Side-chain swaps in a minibinder against a Streptomyces ABM domain-containing protein

The target is an ABM domain-containing protein from Streptomyces, with the sequence: MESVVVISTLRLREDRADEARKVIESLVARTHEDAGCLTFAAHEDAADPLTMVLVERWASQQAVDEHSQAPYLAEAMGRVGELLAAEPEIRFLNPLGYGTADKATLR

The starting binder is: SKRRLTPEERREVKEFFRRKFRELRELEERFKREGDEEGALLAVSIIGQFYILEARIRNVDDALNLIRELEEAMEELERR

Computed backbone of the complex, before any changes:
Amino acid sequence: MESVVVISTLRLREDRADEARKVIESLVARTHEDAGCLTFAAHEDAADPLTMVLVERWASQQAVDEHSQAPYLAEAMGRVGELLAAEPEIRFLNPLGYGTADKATLR
Amino acid sequence: SKRRLTPEERREVKEFFRRKFRELRELEERFKREGDEEGALLAVSIIGQFYILEARIRNVDDALNLIRELEEAMEELERR
Repeated sequence: MESVVVISTLRLREDRADEARKVIESLVARTHEDAGCLTFAAHEDAADPLTMVLVERWASQQAVDEHSQAPYLAEAMGRVGELLAAEPEIRFLNPLGYGTADKATLR
Repeated sequence: SKRRLTPEERREVKEFFRRKFRELRELEERFKREGDEEGALLAVSIIGQFYILEARIRNVDDALNLIRELEEAMEELERR
């Protein structure tokens, strides 16, 4: 059964970055309670601490659809949006299937 | 129409959503001043949902449906 992968990039305002990190930290904690969440992991760009990247894996399209429509997510994203230097970039990804499955699949 | 949006259409859709975001932030501030915390939260949540739904637009029909849904949600919010 194929997982659904989402990558989100958030460009934090320098003067609001700690506040934004707290919102995302709470969002991560809440999202981890969802049974369909396989990965929901916040990362900081190694060269730019104001660029945050969320790496997500979901058990099914239904799981990601339920997360996408959840009030907790809408509230968090709306709140964090005013703390960003640019609009969030959210990408729903399709695997291309290159290579061997154990190295081409995000686990 | 199931056709993909042209680059110009993508820019127009994005500009529409940016305008609606500004209107929603103004509503949020009004609700806060009026002590309507539920209304303020709804305004913020609509913005958050739109960030997500915009990322899923694949074609002209998706864009038109999302625009209509946002307008309906804003009309409902404004009736508070």

Every structure and binding outcome described here is a computational prediction, not a measurement.

1. The p.Met74Lys variant's predicted grip on the target is tighter than before. Position 74, in the binder's third helix, makes no lasting contact with the target as either methionine or lysine, so the contacts do not explain the gain. The swap is carried forward.

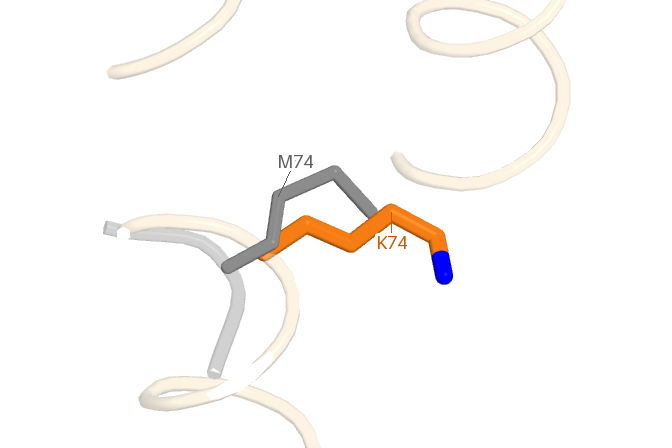
The binder's p.Met74Lys swap, with the old side chain gray and the new one orange; target residues, blue in the close-ups, are too distant to appear here. Throughout, dashed lines are the polar contacts of just the one model drawn; the text counts only contacts that most of the models share.

2. With p.Ala55Gly, binding is expected to fall sharply relative to the best design so far. Ala55, in the binder's second helix, rests against the target's strand residues Ile90 and Phe92, which glycine scarcely reaches. Removing the methyl group probably leaves a gap at this hydrophobic patch, and glycine may also weaken the helix. Alanine stays.

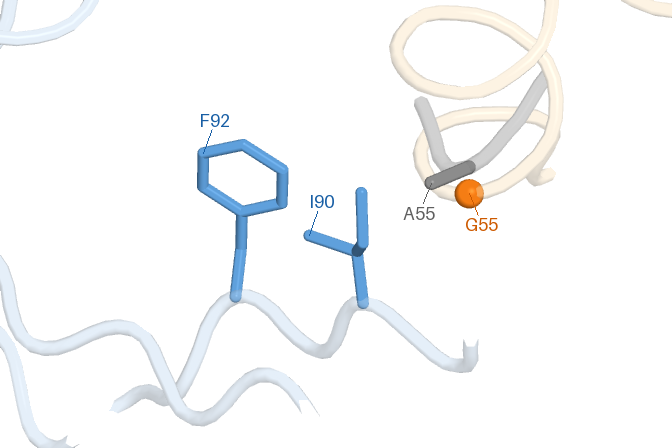
The p.Ala55Gly swap beside the target's Ile90 and Phe92.

3. Following p.Glu28Asp and p.Tyr51Phe, the binder is predicted to bind much more weakly. In its first helix, Glu28 forms a salt bridge with the target's Arg79 while lying near the like-charged Glu82; the shorter aspartate engages neither. In the second helix, Phe51 keeps tyrosine's contacts with the target's Glu87 and Pro88 but trades Gly81 for Ile90. The binder's Arg25 also loses its hydrogen bond to the target's Gly78 backbone. Either swap could be responsible, and neither is kept.

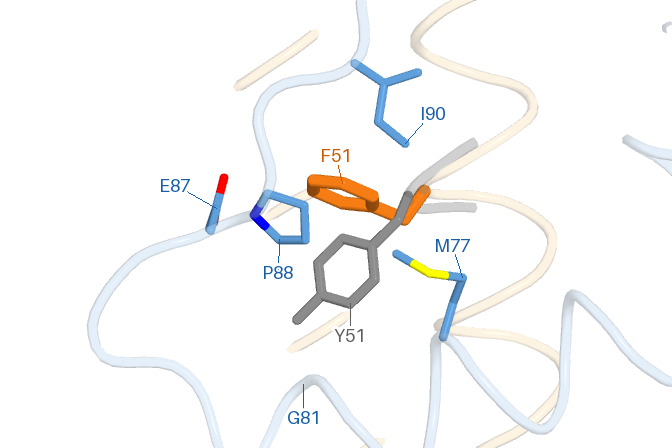
The p.Tyr51Phe swap with the target's Met77, Gly81, Glu87, Pro88 and Ile90.

4. Applying p.Ile52Leu yields a far looser binder in the prediction. Ile52, in the second helix, lies against the target's Ser68 and Leu73. Leucine keeps Leu73 but exchanges Ser68 for Met77, and the binder's Tyr51 loses contact with the target's Gly81. As the two isomers are similarly hydrophobic, the position of the branch seems to matter here. Isoleucine stays.

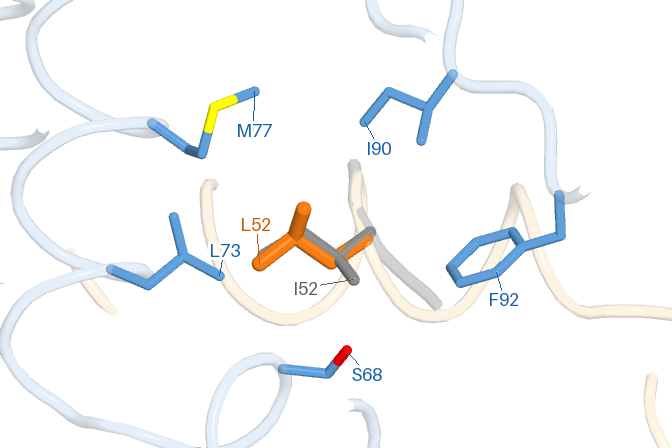
The p.Ile52Leu swap among the target's Ser68, Leu73 and Met77.

5. The modelled grip of the p.Lys14Glu and p.Gly48Trp variant is much looser than before. Lys14, in the first helix, grazes the target's Glu87, and glutamate gives up that contact. Gly48, in the second helix, lightly touches the target's Ala74, Met77 and Gly78, whereas tryptophan presses on Met77 and Pro88. The binder changes position, and its Arg25 loses the hydrogen bond to the target's Gly78. The bulky ring may force the helices apart, though the charge reversal could contribute. Both swaps are dropped.

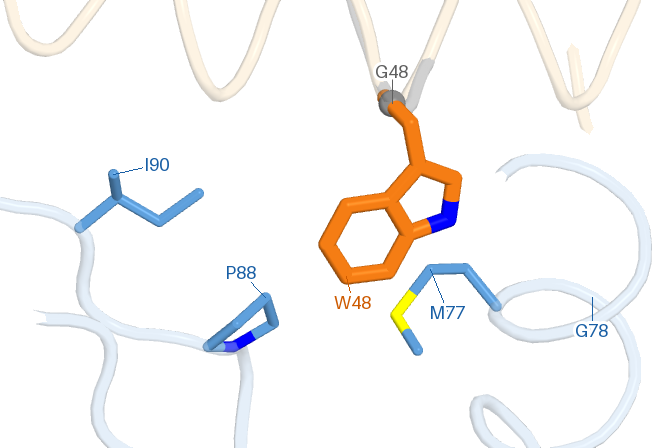
The p.Gly48Trp swap near the target's Met77, Gly78, Pro88 and Ile90, with the old binder laid onto the new pose.

6. Once p.Val13Ala and p.Glu54Arg are introduced, binding is expected to increase over the best design so far. Position 13, in the first helix, has no stable target contact before or after. In the second helix, Glu54 sits close to the target's Glu87, and arginine turns that like-charge pairing into a salt bridge. This is the likelier source of the gain, although the swaps are not tested separately. Both are carried forward.

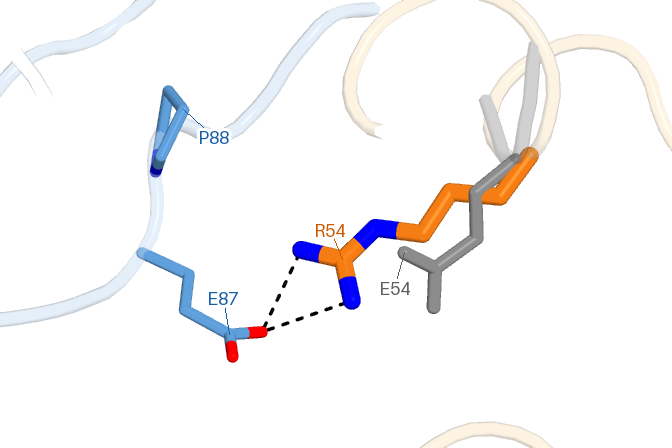
The p.Glu54Arg swap beside the target's Glu87 and Pro88.

7. Following p.Leu42Glu, p.Val44Ile and p.Ser45Met, all in the second helix, predicted binding is stronger. Position 42 remains out of steady contact, and Ile44 lies on the target's Gly78 and Arg79 as valine does. Where Ser45 only brushes the target's Ala74 and Glu75, methionine settles on both and reaches Pro71. The binder's Tyr51 also gains contact with the target's Met77. Broader nonpolar coverage of this target helix plausibly helps, but no single swap can be credited. All three are carried forward.

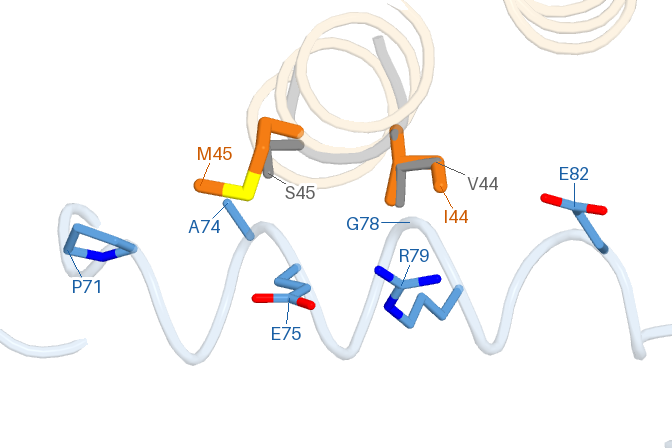
The p.Val44Ile and p.Ser45Met swaps along the target's Pro71, Ala74, Glu75, Gly78 and Arg79.

8. Together, p.Gly48Ile and p.Tyr51Trp yield a binder computed to be far looser. Unlike glycine, Ile48 presses against the target's Ser68, Leu73, Ala74 and Met77, while Trp51 keeps Met77, Glu87 and Pro88 but loses Gly81. The binder's Arg18 and Leu41 come off the target's Glu87 and Glu75, respectively. Added bulk in the middle of the interface may cost contacts around it. Neither swap is retained.

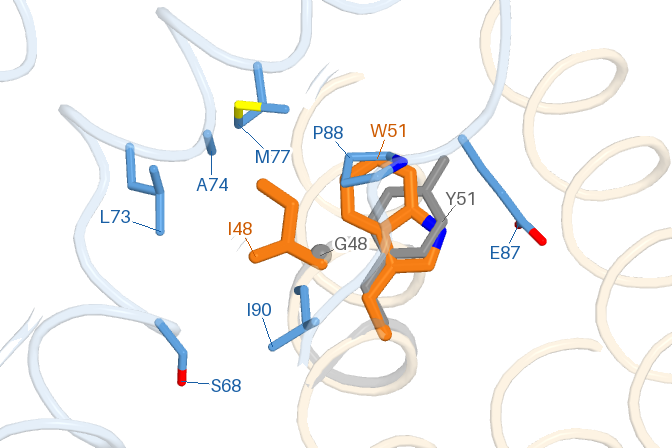
The p.Gly48Ile and p.Tyr51Trp swaps near the target's Leu73, Ala74, Met77 and Pro88, with the old binder laid onto the new pose.

9. The p.Tyr51His variant's grip is predicted to be looser than before. Tyr51 spans the target's helical Met77 and Gly81 and its loop residues Glu87 and Pro88, whereas histidine holds only Pro88. The binder's Arg18 also slips off the target's Glu87. The smaller, more polar ring appears unable to bridge helix and loop, and tyrosine stays.

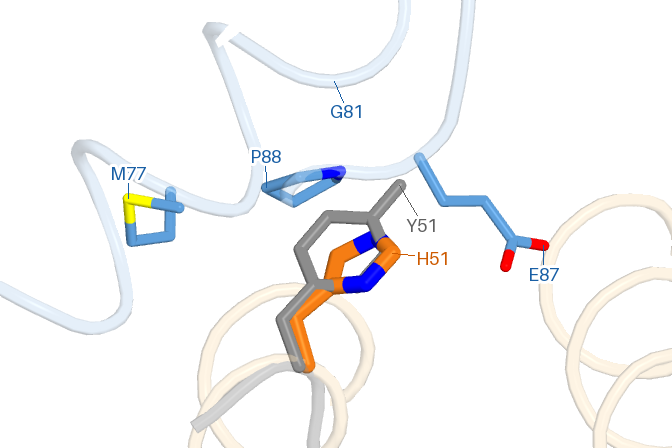
The p.Tyr51His swap with the target's Met77, Gly81, Glu87 and Pro88.

10. With p.Phe21Asn and p.Gly48Phe, binding is expected to drop well below that of the best design so far. Phe21, in the first helix, leans on the target's Glu87, which asparagine hardly touches. Phe48 adds packing against the target's Met77, Gly81 and Pro88, and the binder's Lys32 gains a salt bridge with the target's Glu82. However, the binder's Arg18, Leu41 and Ile44 each lose a contact. Crowding at position 48 and loss of the ring at 21 are both plausible causes. The pair is discarded.

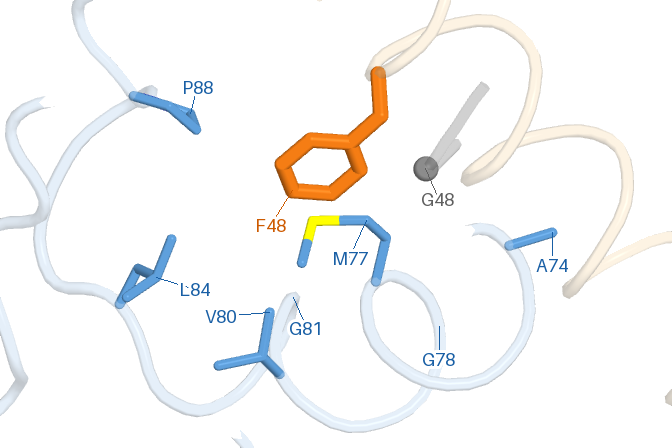
The p.Gly48Phe swap facing the target's Ala74, Met77, Gly78, Gly81 and Pro88.

11. After p.Met45Arg and p.Tyr51Phe, the binder is predicted to bind more weakly. Arg45 forms a salt bridge with the target's Glu75 but gives up methionine's contacts with Pro71 and Ala74. Phe51 meets the same target residues as tyrosine. The new charge pair does not appear to offset the loss of nonpolar packing, of the tyrosine hydroxyl, or of both. Neither swap is kept.

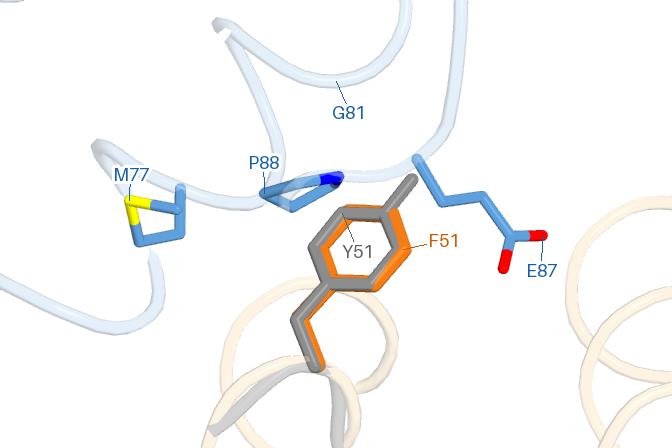
The p.Tyr51Phe swap against the target's Met77, Gly81, Glu87 and Pro88.

12. Applying p.Lys14Glu, p.Tyr51Trp and p.Ala55Tyr gives a much looser binder in the model. Glu14 puts a negative charge near the target's Glu87, where lysine now has no steady contact. Trp51 loses the target's Gly81 and Glu87. Tyr55 hydrogen-bonds to the target's Pro88 backbone and keeps Ile90, but loses Phe92. The binder's Arg18 and Arg54 also stop packing on the target's Glu87. Repulsion and oversized rings may both disturb this loop, and all three swaps are dropped.

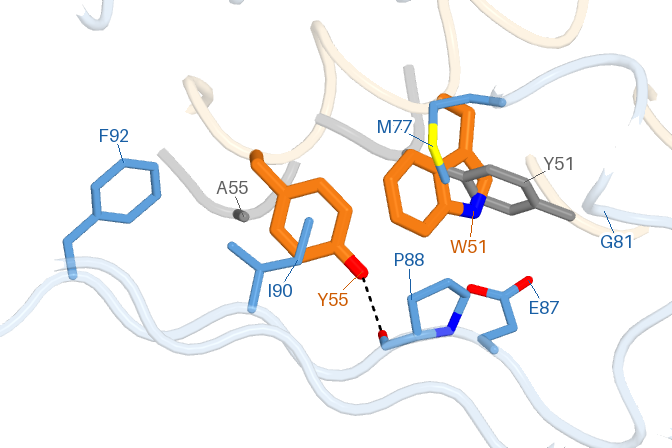
The p.Tyr51Trp and p.Ala55Tyr swaps near the target's Glu87, Pro88, Ile90 and Phe92.

13. The predicted grip of the p.Arg25Tyr and p.Gly48Ala variant is far looser than before. Arg25, in the first helix, hydrogen-bonds to the target's Gly78 backbone and forms a salt bridge with Glu82; tyrosine does neither and only skims Met77 and Gly81. Ala48 makes firmer contact than glycine, on the target's Leu73 and Met77, and the binder shifts. Even a methyl group may be too much here, but the lost arginine could equally explain the result. Neither swap is retained.

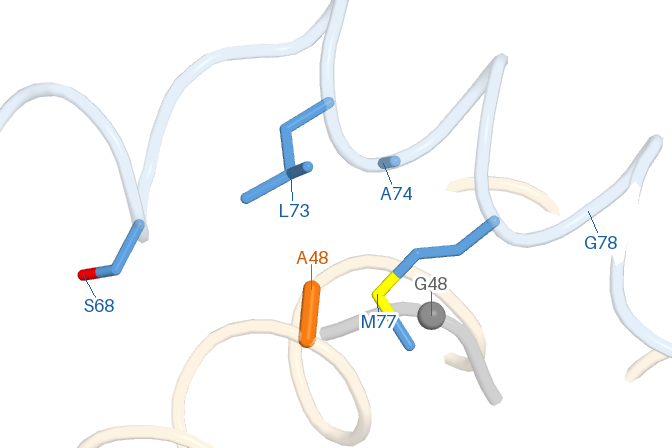
The p.Gly48Ala swap beside the target's Leu73, Ala74, Met77 and Gly78.

14. Once p.Ile44Glu and p.Gln49Ile are made, binding is expected to decrease steeply from the best design so far. Glu44 keeps isoleucine's contacts with the target's Gly78 and Arg79 and adds a hydrogen bond to the Arg79 backbone. Also in the second helix, Ile49 rests on the target's Ala74, which glutamine only grazes. The binder's Leu41 and Met45, however, lose the target's Glu75 and Pro71, respectively. A partly buried carboxylate near acidic target residues may be costly, though its effect is not isolated. Both swaps are discarded.

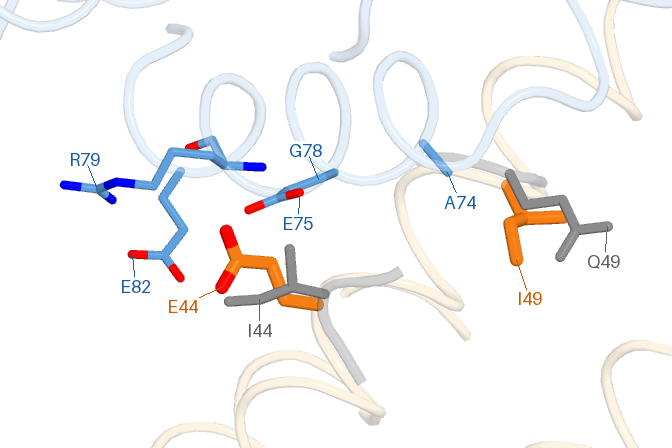
The p.Ile44Glu and p.Gln49Ile swaps along the target's Ala74, Glu75, Gly78, Arg79 and Glu82.

15. Following p.Tyr51Phe alone, the binder is predicted to bind more weakly. The ring still meets the target's Met77, Glu87 and Pro88, but no longer Gly81. The hydroxyl thus seems useful, perhaps for its reach or its polarity. This swap could account for the decline in design 11, so the effect of Arg45 there remains unresolved. Tyrosine stays.

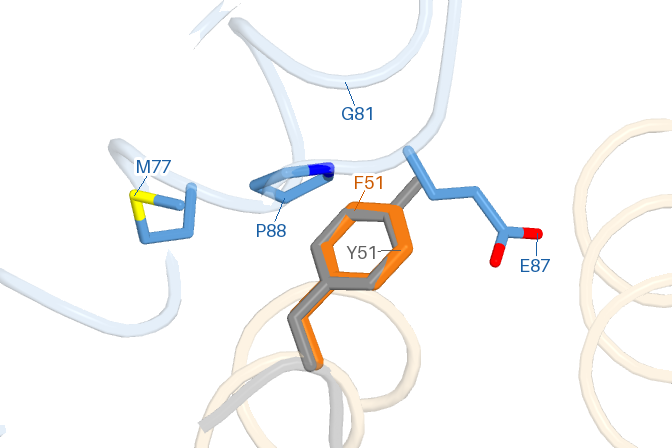
The p.Tyr51Phe swap among the target's Met77, Gly81, Glu87 and Pro88.

16. Applied together, p.Arg18Lys, p.Phe21Ala and p.Lys32Arg, all in the first helix, yield a looser predicted binder. Lys18 lies on the target's Glu87 as arginine does, but Ala21 cannot reach it, and Arg32 loses lysine's faint contact with the target's Glu82. The binder's Tyr51 also leaves the target's Met77 and Gly81. Loss of the phenyl ring is a reasonable but unproven explanation. None of the swaps is kept.

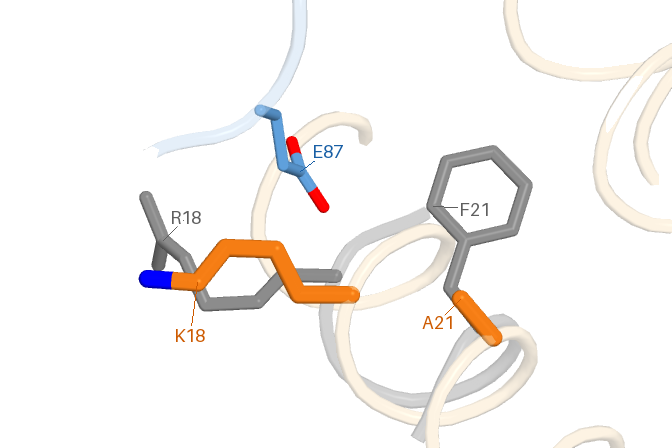
The p.Arg18Lys and p.Phe21Ala swaps beside the target's Glu87.

17. The p.Arg25His variant's computed grip is looser than before. Histidine still touches the target's Glu82 but forms neither the salt bridge with it nor the hydrogen bond to the Gly78 backbone. The binder's Tyr51 again loses the target's Met77 and Gly81. Arginine's length and positive charge appear necessary to make both polar links, so it stays.

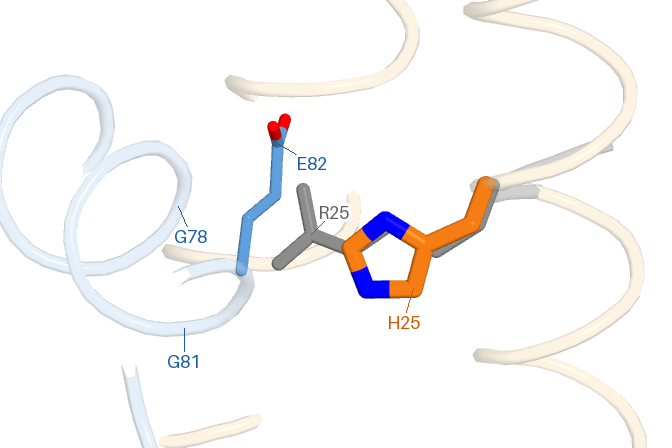
The p.Arg25His swap with the target's Gly78, Gly81 and Glu82.

18. With p.Phe21Ile, binding is expected to decrease relative to the best design so far. Isoleucine loses phenylalanine's contact with the target's Glu87, and the binder's Tyr51 comes off the target's Met77, although the binder's Arg18 gains a salt bridge with the target's Glu87. As the asparagine and alanine designs also suggest, this position seems to need the ring's reach, possibly to support Tyr51 as well. Phenylalanine stays.

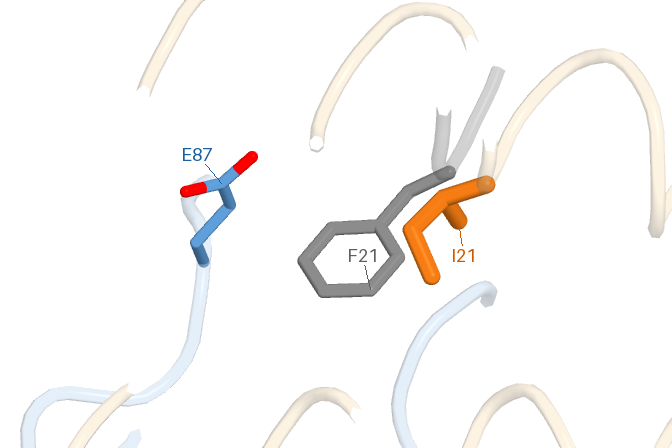
The p.Phe21Ile swap beside the target's Glu87.

19. Following p.Ile44Leu and p.Ala55Asn, predicted binding is weaker. Leu44 keeps the target's Gly78 and Arg79 and adds Glu75, while Asn55 touches the target's Ile90 and Phe92 as alanine does. The contacts alone do not explain the decline, though a polar amide may suit that hydrophobic patch poorly. Neither swap is retained.

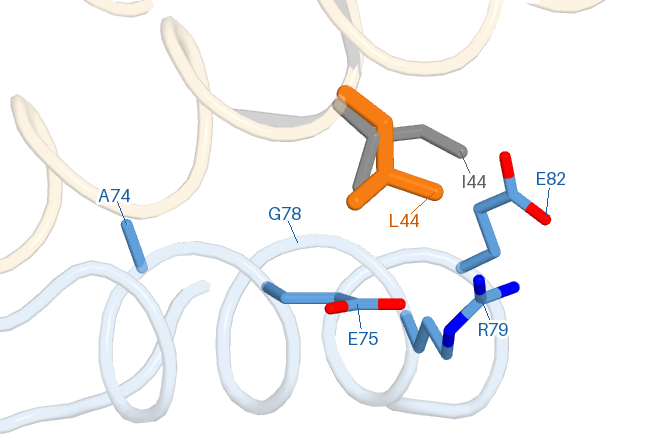
The p.Ile44Leu swap along the target's Glu75, Gly78 and Arg79.

The best binder overall is design 7, which carries p.Val13Ala, p.Leu42Glu, p.Val44Ile, p.Ser45Met, p.Glu54Arg and p.Met74Lys. It is predicted to bind far better than the starting binder, with a confidently modelled interface.

Its sequence is: SKRRLTPEERREAKEFFRRKFRELRELEERFKREGDEEGALEAIMIIGQFYILRARIRNVDDALNLIRELEEAKEELERR

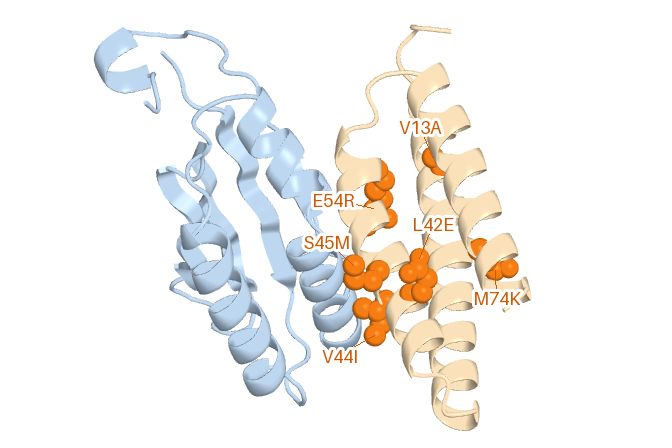
The whole final complex, with the target pale blue, the binder pale orange and the side chains that differ from the start as orange spheres.

Against this target, the predictions favor a closely fitted second helix supported by the first. Swaps made singly give the firmest guidance: tyrosine at binder position 51 to span the target's Met77, Gly81, Glu87 and Pro88; isoleucine at 52 against Ser68 and Leu73; and alanine at 55 against Ile90 and Phe92. In the first helix, they favor phenylalanine at 21 beside the target's Glu87 and arginine at 25 to engage Glu82 and the Gly78 backbone.

Combined swaps support, less certainly, arginine at binder position 54 opposite the target's Glu87, nonpolar isoleucine and methionine at 44 and 45 along the target helix from Pro71 to Arg79, and glycine at 48. The binder's Arg56, never varied, adds a salt bridge with the target's Asp65. The predictions argue against acidic side chains near the target's Glu87 or at binder position 44, any enlargement at 48, other rings at 51, and glycine, bulk or polarity at 55. A new contact is not enough by itself, since several designs gain one and are still predicted to bind more weakly.